Designing an antibody Fv against UPF0235 protein KF871_15505

The target is the bacterial UPF0235 protein KF871_15505: MDVLVKPNAKTSELSDNGDGTWTARIAAPPVDGKANEALIALVAKHFGCAKSRVTIKSGASGRRKRLVVEDGG

The starting Fv, numbered sequentially along each chain: VH: EVQLVESGGGLVQPGGSLRLSCAASGYTFKDDPMNWVRQAPGKGLEWMGWIDPDSGDTIYADSVKGRFTFSLDTSKSTAYLQMNSLRAEDTAVYYCARTGDYYYLDYWGQGTLVTVSS VL: DIQMTQSPSSLSASVGDRVTITCKASQNIYNVLAWYQQKPGKAPKALIYSASTLESGVPYRFSGSGSGTDFTLTISSLQPEDFATYYCQQEYSPLWTFGQGTKVEIK

Computed backbone of the complex, before any changes:
């Protein structure tokens, strides 16, 4: 899944844009470790899976990230 | 290939109003917040705030809140800065600049001068 | 909001000198800091982001360091085209702030 990240939001929210892309509002500052941890947690919560099923495949640093969510979780 | 072009600057009297435009090209306009930054003659840079073209959300710096409004025309890939109740201290070069993928301002327009004088 | 204080406000240097400019944040901003160069009559240009990452096309004589509250921009060997005003900026908070600038002039 391709995700555009918006840090420093009031609340965390994941939105499906309907075209294979997603927008993630993250209630965390744009610090790579903090934002990425919050993003993984948000995606895992949305799909009802363990955090270990969610991997940032590219874009660990920056707003545009590609995530993989493993099936069977 | 990314270009930002400001326009609409000029001479205006105190208490007057002016609208600046920032025409964007060479990228997907809705993806990147548009920032406004001003610089008074001989002074430093002042961040004024941004507008998110995707959601229409805005953040204003305290110095401009209430008098200045950001808006968009997404069909023209253009951001606007409406300035009302202008004061002499609003005299500055006004830049638009986009938020890049790593959160800094990666592309800037050339700036447009606003002079507020009697 | 987060105040950014640059030192010095101005300096004079010769071509070939090593130049160091500091930027101090009023609270921890981790590494969420950029450096900009501005020449007279021109728009600012990004040099460094995330405190230490060079923007594409920026000469390697520019380097950035620091984290937390104390940050440094270094020009290892000043060139004629480097005489400009330099600004730091934090993007950590929702309200972004610039430092007041450091003018680098010919001695």

All structures and binding outcomes here are computer predictions, and none has been measured.

The first design makes the change L:Y30W in CDR-L1 (L: and H: mark the binder's light and heavy chains, and target residues have no prefix). The tyrosine rests against V31 and K34 and hydrogen-bonds to K34. What does a tryptophan do here?

Result: Predicted affinity is about the same, so the starting Fv remains the parent, the best design so far and the basis for the next. Tryptophan keeps the packing without the bond to K34, and the L:S93 backbone gains a hydrogen bond to N8. The tyrosine hydroxyl appears dispensable.

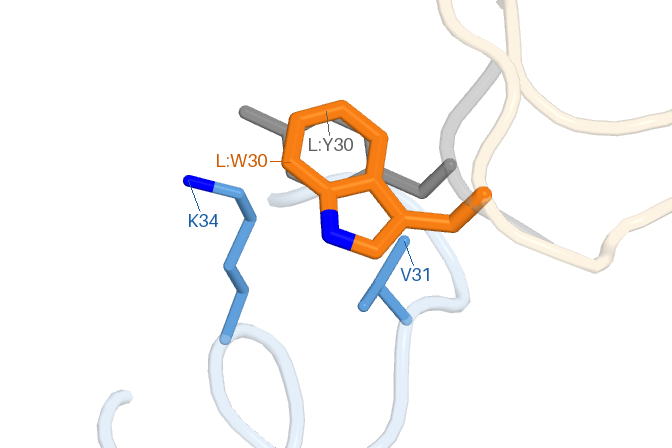
L:Y30W beside V31 and K34, with the old side chain in gray, the new one in orange and target residues in blue. These views use one predicted model apiece and draw its polar contacts as dashes; only those that persist from model to model count as bonds in the text.

In CDR-H3, H:T99 hydrogen-bonds to R63 through its backbone. How does H:T99I, which swaps a polar side chain for a nonpolar one, compare?

Result: Predicted affinity rises, and this design becomes the parent. The bond to R63 stays and the H:K30 backbone gains one to K6, while H:D32 loses its salt bridge to R64 and H:D101 its packing against that arginine. Isoleucine adds no contact of its own, so it may help by shaping the loop.

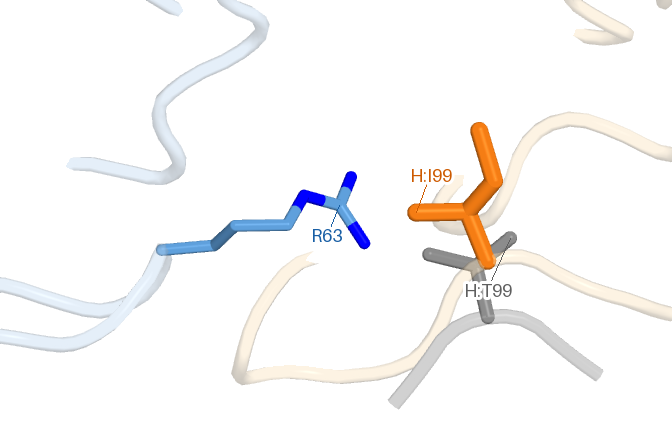
H:T99I with target residue R63.

H:D52 in CDR-H2 lies against K6 and forms salt bridges with K6 and R25. L:Y92 in CDR-L3 covers P29 and V31, and its backbone hydrogen-bonds to N8. What happens when H:D52Q and L:Y92H come together?

Result: Predicted affinity falls sharply, and both changes are dropped. The Fv can no longer be placed reliably on the target, so there are no new contacts to read. Removing a charge that faces basic residues could be costly, as could putting a more polar ring on a nonpolar patch, but this design cannot separate the two.

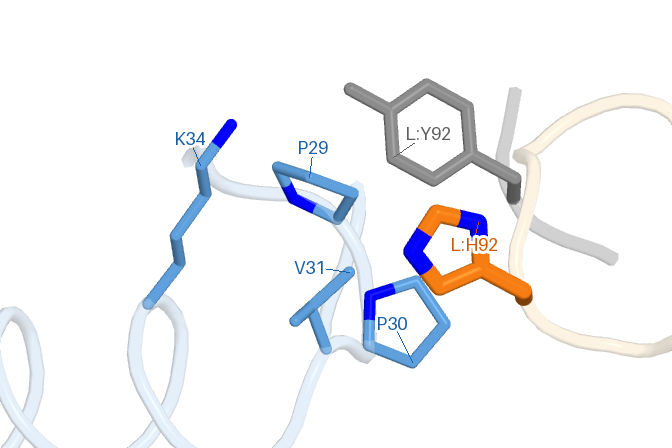
L:Y92H near target residues P29, P30, V31 and K34.

What about L:Y92L alone, which replaces the aromatic ring over P29 and V31 with a branched aliphatic side chain?

Result: Predicted affinity decreases, and the tyrosine stays. Leucine only grazes N8, P29, P30 and V31, and the backbone bond to N8 is gone, although H:D101 regains its packing against R64. Being hydrophobic seems insufficient here without the reach and shape of tyrosine.

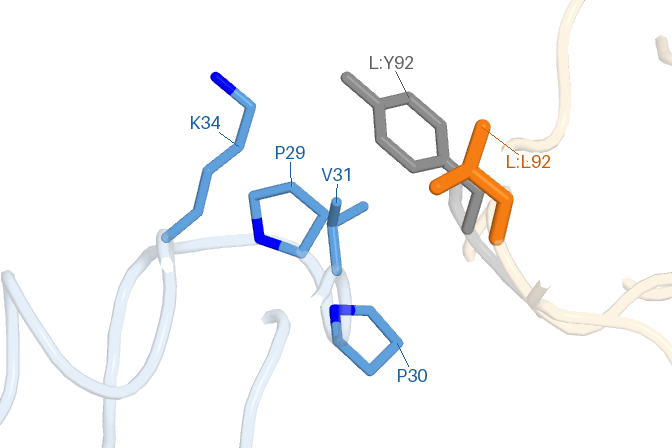
L:Y92L near target residues P29, P30, V31 and K34.

Also in CDR-L3, L:E91 brushes N8 and P30, while L:W96 has no lasting contact with the target. How does a design with L:E91Y and L:W96I fare?

Result: The pair increases predicted affinity and is carried forward. The L:Y91 backbone hydrogen-bonds to N8, while L:I96 stays off the target. In the heavy chain, H:D101 gains a salt bridge to R63 and H:Y103 a hydrogen bond to the R63 backbone, as H:I99 loses its bond to that residue. The neighboring loops may have resettled together, though neither change can take the credit alone.

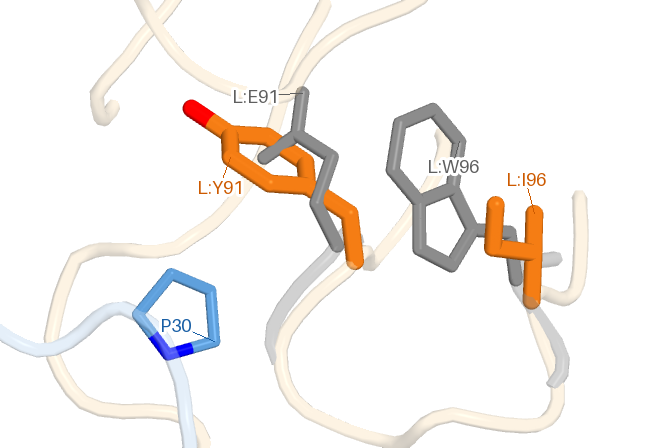
L:E91Y and L:W96I with target residue P30.

H:D101 now forms salt bridges with R63 and R64, as well as a backbone-to-backbone hydrogen bond with R63. What follows when H:D101W puts a large aromatic group there?

Result: There is a large decrease in predicted affinity, and the parent is kept. Tryptophan preserves the backbone bond and leans on R64, but the salt bridges vanish. H:I99 recovers its bond to R63 while H:Y103 loses its own. Packing is probably a poor substitute for negative charge beside these arginines.

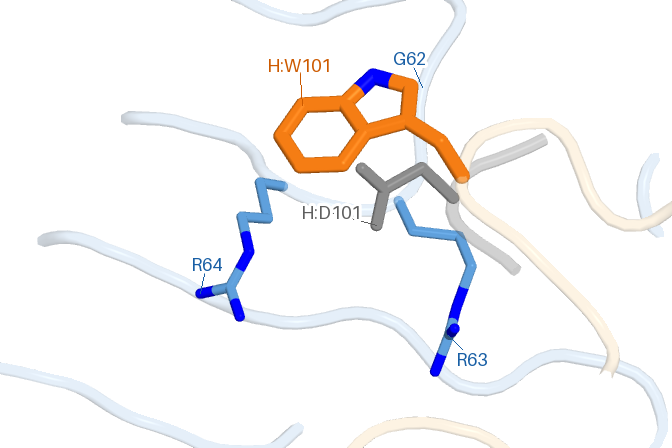
H:D101W with target residues G62, R63 and R64.

In the current parent, H:I99 makes only glancing contact with R63. Does shortening it by one carbon, with H:I99V, matter?

Result: Predicted affinity holds steady, and isoleucine is retained. Valine meets R63 just as lightly. Since valine matches isoleucine, which outperforms threonine, nonpolar character may matter more here than exact size.

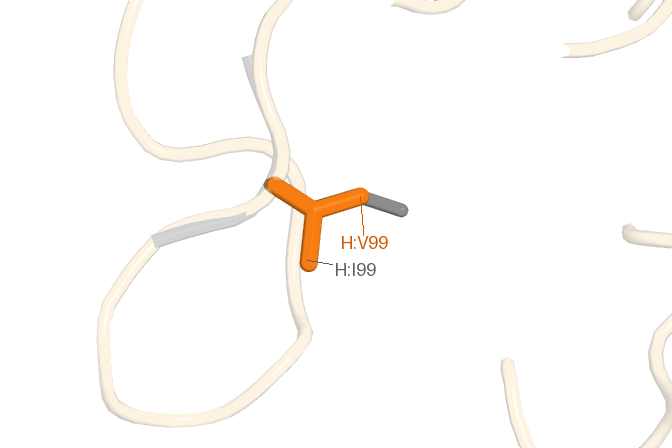
The H:I99V change in close-up.

H:D32 in CDR-H1 forms a salt bridge with R63, and L:Y92 still sits on P29 and V31 with its backbone bonded to N8. What is the effect of combining H:D32Y with L:Y92W?

Result: Predicted affinity falls, and neither change is kept. H:Y32 hydrogen-bonds to R64 in place of the salt bridge to R63, against which H:D101 now packs. L:W92 holds on to N8 and P29 but loses V31. The missing charge, the missing packing or both could be responsible.

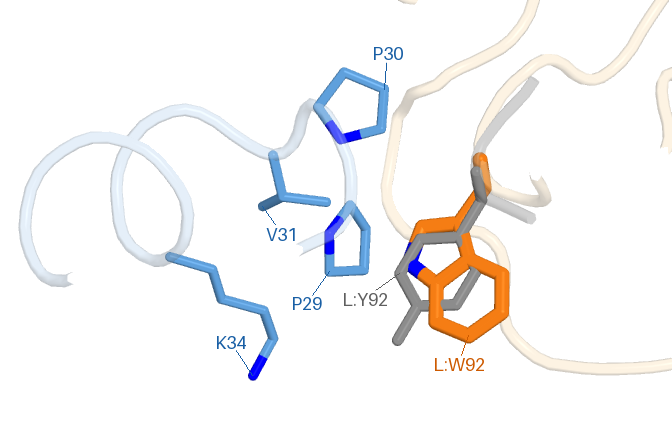
L:Y92W near target residues P29, P30, V31 and K34.

The ring of H:Y102 in CDR-H3 lies along S61 and G62. What happens when H:Y102F removes its hydroxyl?

Result: Little changes in predicted affinity, so the parent stands. Phenylalanine lies along the same residues, which suggests that the hydroxyl contributes little.

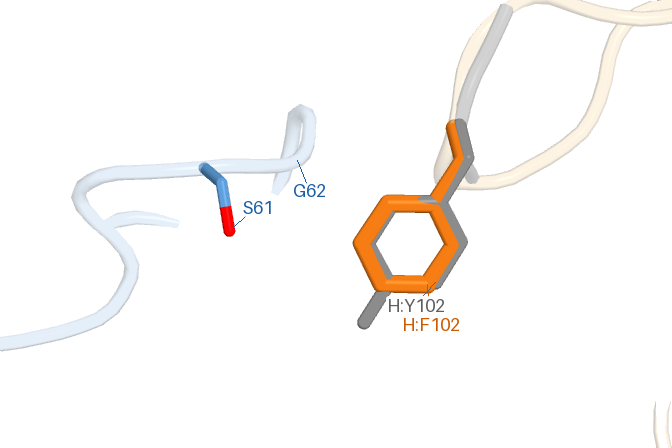
H:Y102F with target residues S61 and G62.

Neither L:T53 in CDR-L2 nor L:I96 touches the target consistently. How does a design carrying L:T53S and L:I96F compare?

Result: It is level with the parent in predicted affinity and is not adopted. Serine remains away from the target, and phenylalanine only skims N8. Both positions seem to tolerate these replacements.

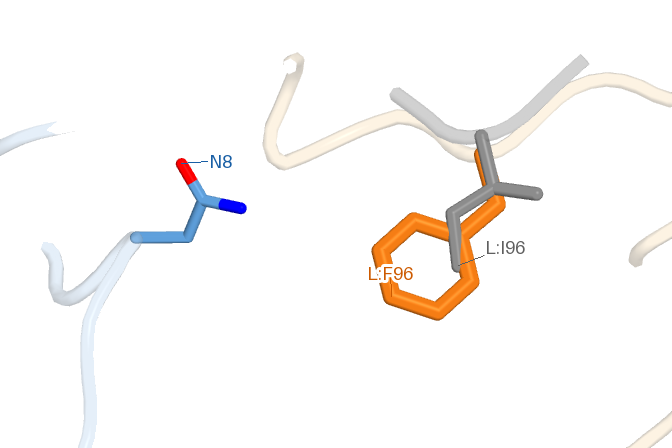
L:I96F with target residue N8.

H:D32E keeps the negative charge that pairs with R63 and sets it one carbon farther out. What does the extra length do?

Result: Predicted affinity decreases, so aspartate stays. Glutamate bridges to both R63 and R64, and the H:I99 backbone bonds to R63 again. However, H:D101 loses its salt bridge to R63, H:Y103 its bond to the R63 backbone, and L:Y91 its bond to N8. The longer side chain may disturb the surrounding arrangement by more than its new salt bridge is worth.

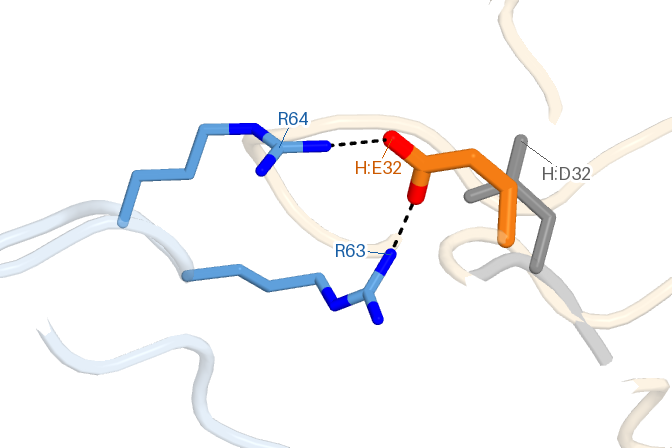
H:D32E with target residues R63 and R64.

What does L:Y92W do by itself, enlarging the ring that covers P29 and V31 while H:D32 is left in place?

Result: Predicted affinity falls, and the parent is unchanged. Tryptophan again keeps the bond to N8 and the packing on P29 while giving up V31. This change could therefore account for the earlier decrease alongside H:D32Y, whose own effect remains unknown. With leucine also falling short, the patch appears to suit the particular shape of tyrosine.

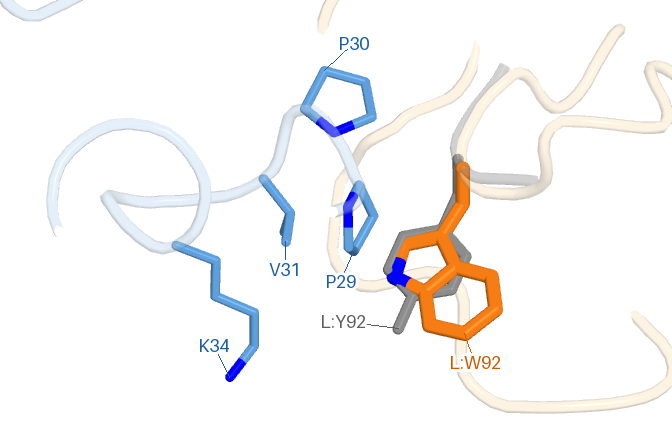
L:Y92W with target residues P29, P30, V31 and K34.

H:Y103 in CDR-H3 nestles among P7, P30, G62 and R63, and hydrogen-bonds to the backbones of G62 and R63. How does the interface respond to H:Y103F?

Result: Predicted affinity is essentially unchanged, and the change is set aside. Phenylalanine keeps the packing without those hydrogen bonds, and H:S55 comes to rest against R25. The bonds seem to bring little net benefit, perhaps because polar groups must give up water to form them.

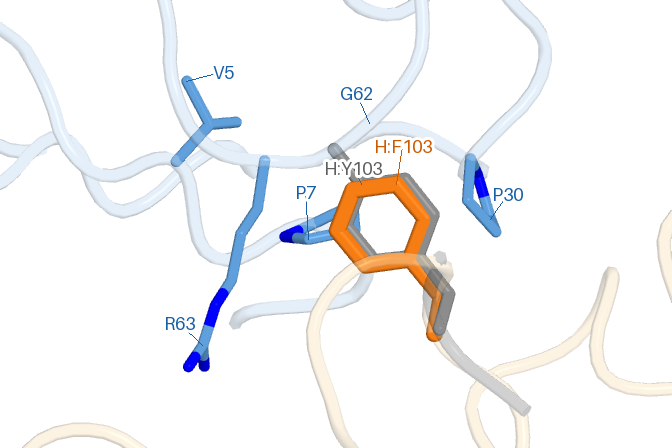
H:Y103F among target residues V5, P7, P30, G62 and R63.

Back at S61 and G62, H:Y102M exchanges the ring lying along them for a flexible, sulfur-containing side chain. What does that do?

Result: The design roughly matches the parent in predicted affinity and does not replace it. Methionine packs against G62 alone, while H:D54 gains packing with R25. An aromatic ring is apparently optional here.

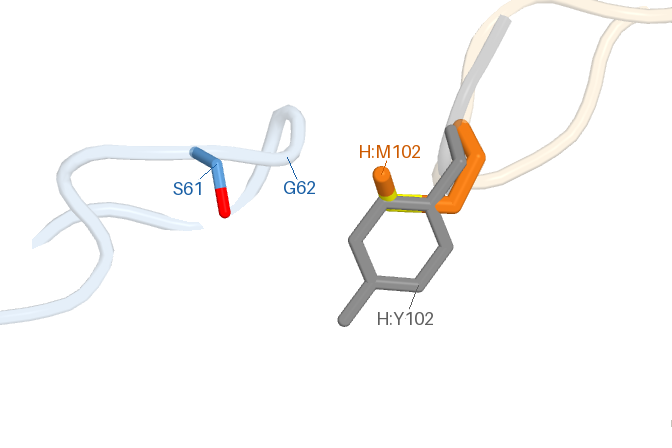
H:Y102M with target residues S61 and G62.

H:Y103N puts a small polar amide in place of the tyrosine that contacts P7, P30, G62 and R63. How does this design compare?

Result: Predicted affinity increases, making this the new parent. Asparagine still packs against P7, P30 and R63, but gives up G62 and the tyrosine's hydrogen bonds. The backbones of H:I99 and H:G100 now bond to R63, while H:D101 loses its salt bridge to it. Because removing only the hydroxyl makes little difference, the gain may come from a smaller side chain letting the loop settle around R63.

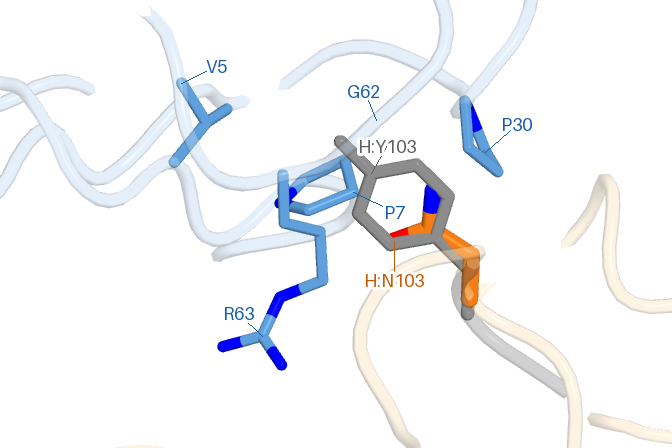
H:Y103N among target residues V5, P7, P30, G62 and R63.

With asparagine next door, H:Y102 still lies along S61 and G62. What comes of giving it a larger ring with H:Y102W?

Result: Predicted affinity stays about where it is, and tyrosine is kept. Tryptophan covers the same residues, while the L:S93 backbone gains a bond to N8 and L:V32 loses its packing on V31. The added surface seems to find nothing more to grip.

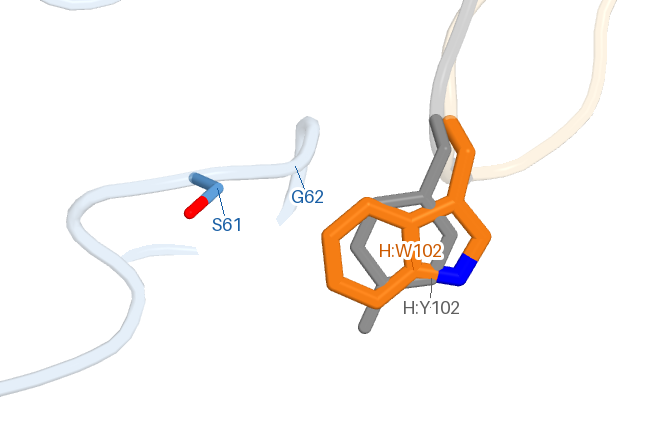
H:Y102W with target residues S61 and G62.

The best design overall carries H:T99I, H:Y103N, L:E91Y and L:W96I. Its predicted affinity is far higher than that of the starting Fv, and its interface is modelled with moderate confidence.

Its sequence is: VH: EVQLVESGGGLVQPGGSLRLSCAASGYTFKDDPMNWVRQAPGKGLEWMGWIDPDSGDTIYADSVKGRFTFSLDTSKSTAYLQMNSLRAEDTAVYYCARIGDYNYLDYWGQGTLVTVSS VL: DIQMTQSPSSLSASVGDRVTITCKASQNIYNVLAWYQQKPGKAPKALIYSASTLESGVPYRFSGSGSGTDFTLTISSLQPEDFATYYCQQYYSPLITFGQGTKVEIK

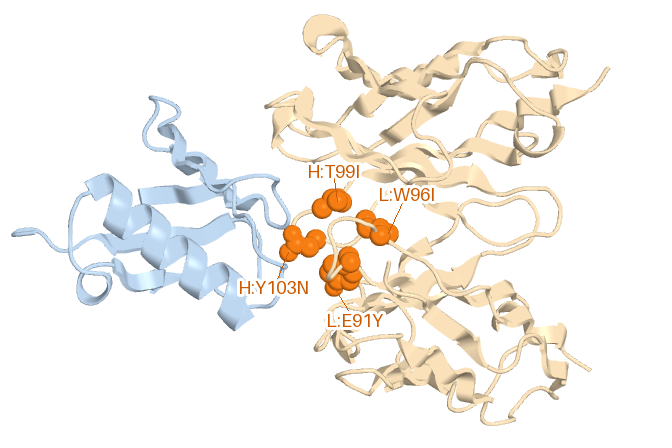
The final complex, with the target in pale blue, the binder in pale orange and the side chains that differ from the start as orange spheres.

The predictions favor a binder that meets this target's basic residues with acidic ones: H:D31 and H:D101 at R64, H:D32 at R63, and H:D52 and H:D54 at K6 and R25. Single changes support aspartate at H:32 and H:101, while the case for the others rests mainly on modelled contacts. CDR-H3 also holds R63 through its backbone, and does best with a branched nonpolar residue at H:99 and the small asparagine at H:103. H:102 is permissive, accepting tyrosine, phenylalanine, methionine or tryptophan.

On the light chain, the predictions favor covering the nonpolar stretch from P29 to V31 with tyrosine at L:92, supported by L:V32 and an aromatic residue at L:30. CDR-L3 reaches N8 through backbone hydrogen bonds, and L:Y91 and L:I96 are favored as a pair. The changes to avoid are trading the charge of H:D101 for aromatic bulk, lengthening H:D32, replacing L:Y92 with leucine or tryptophan, and combining H:D52Q with L:Y92H.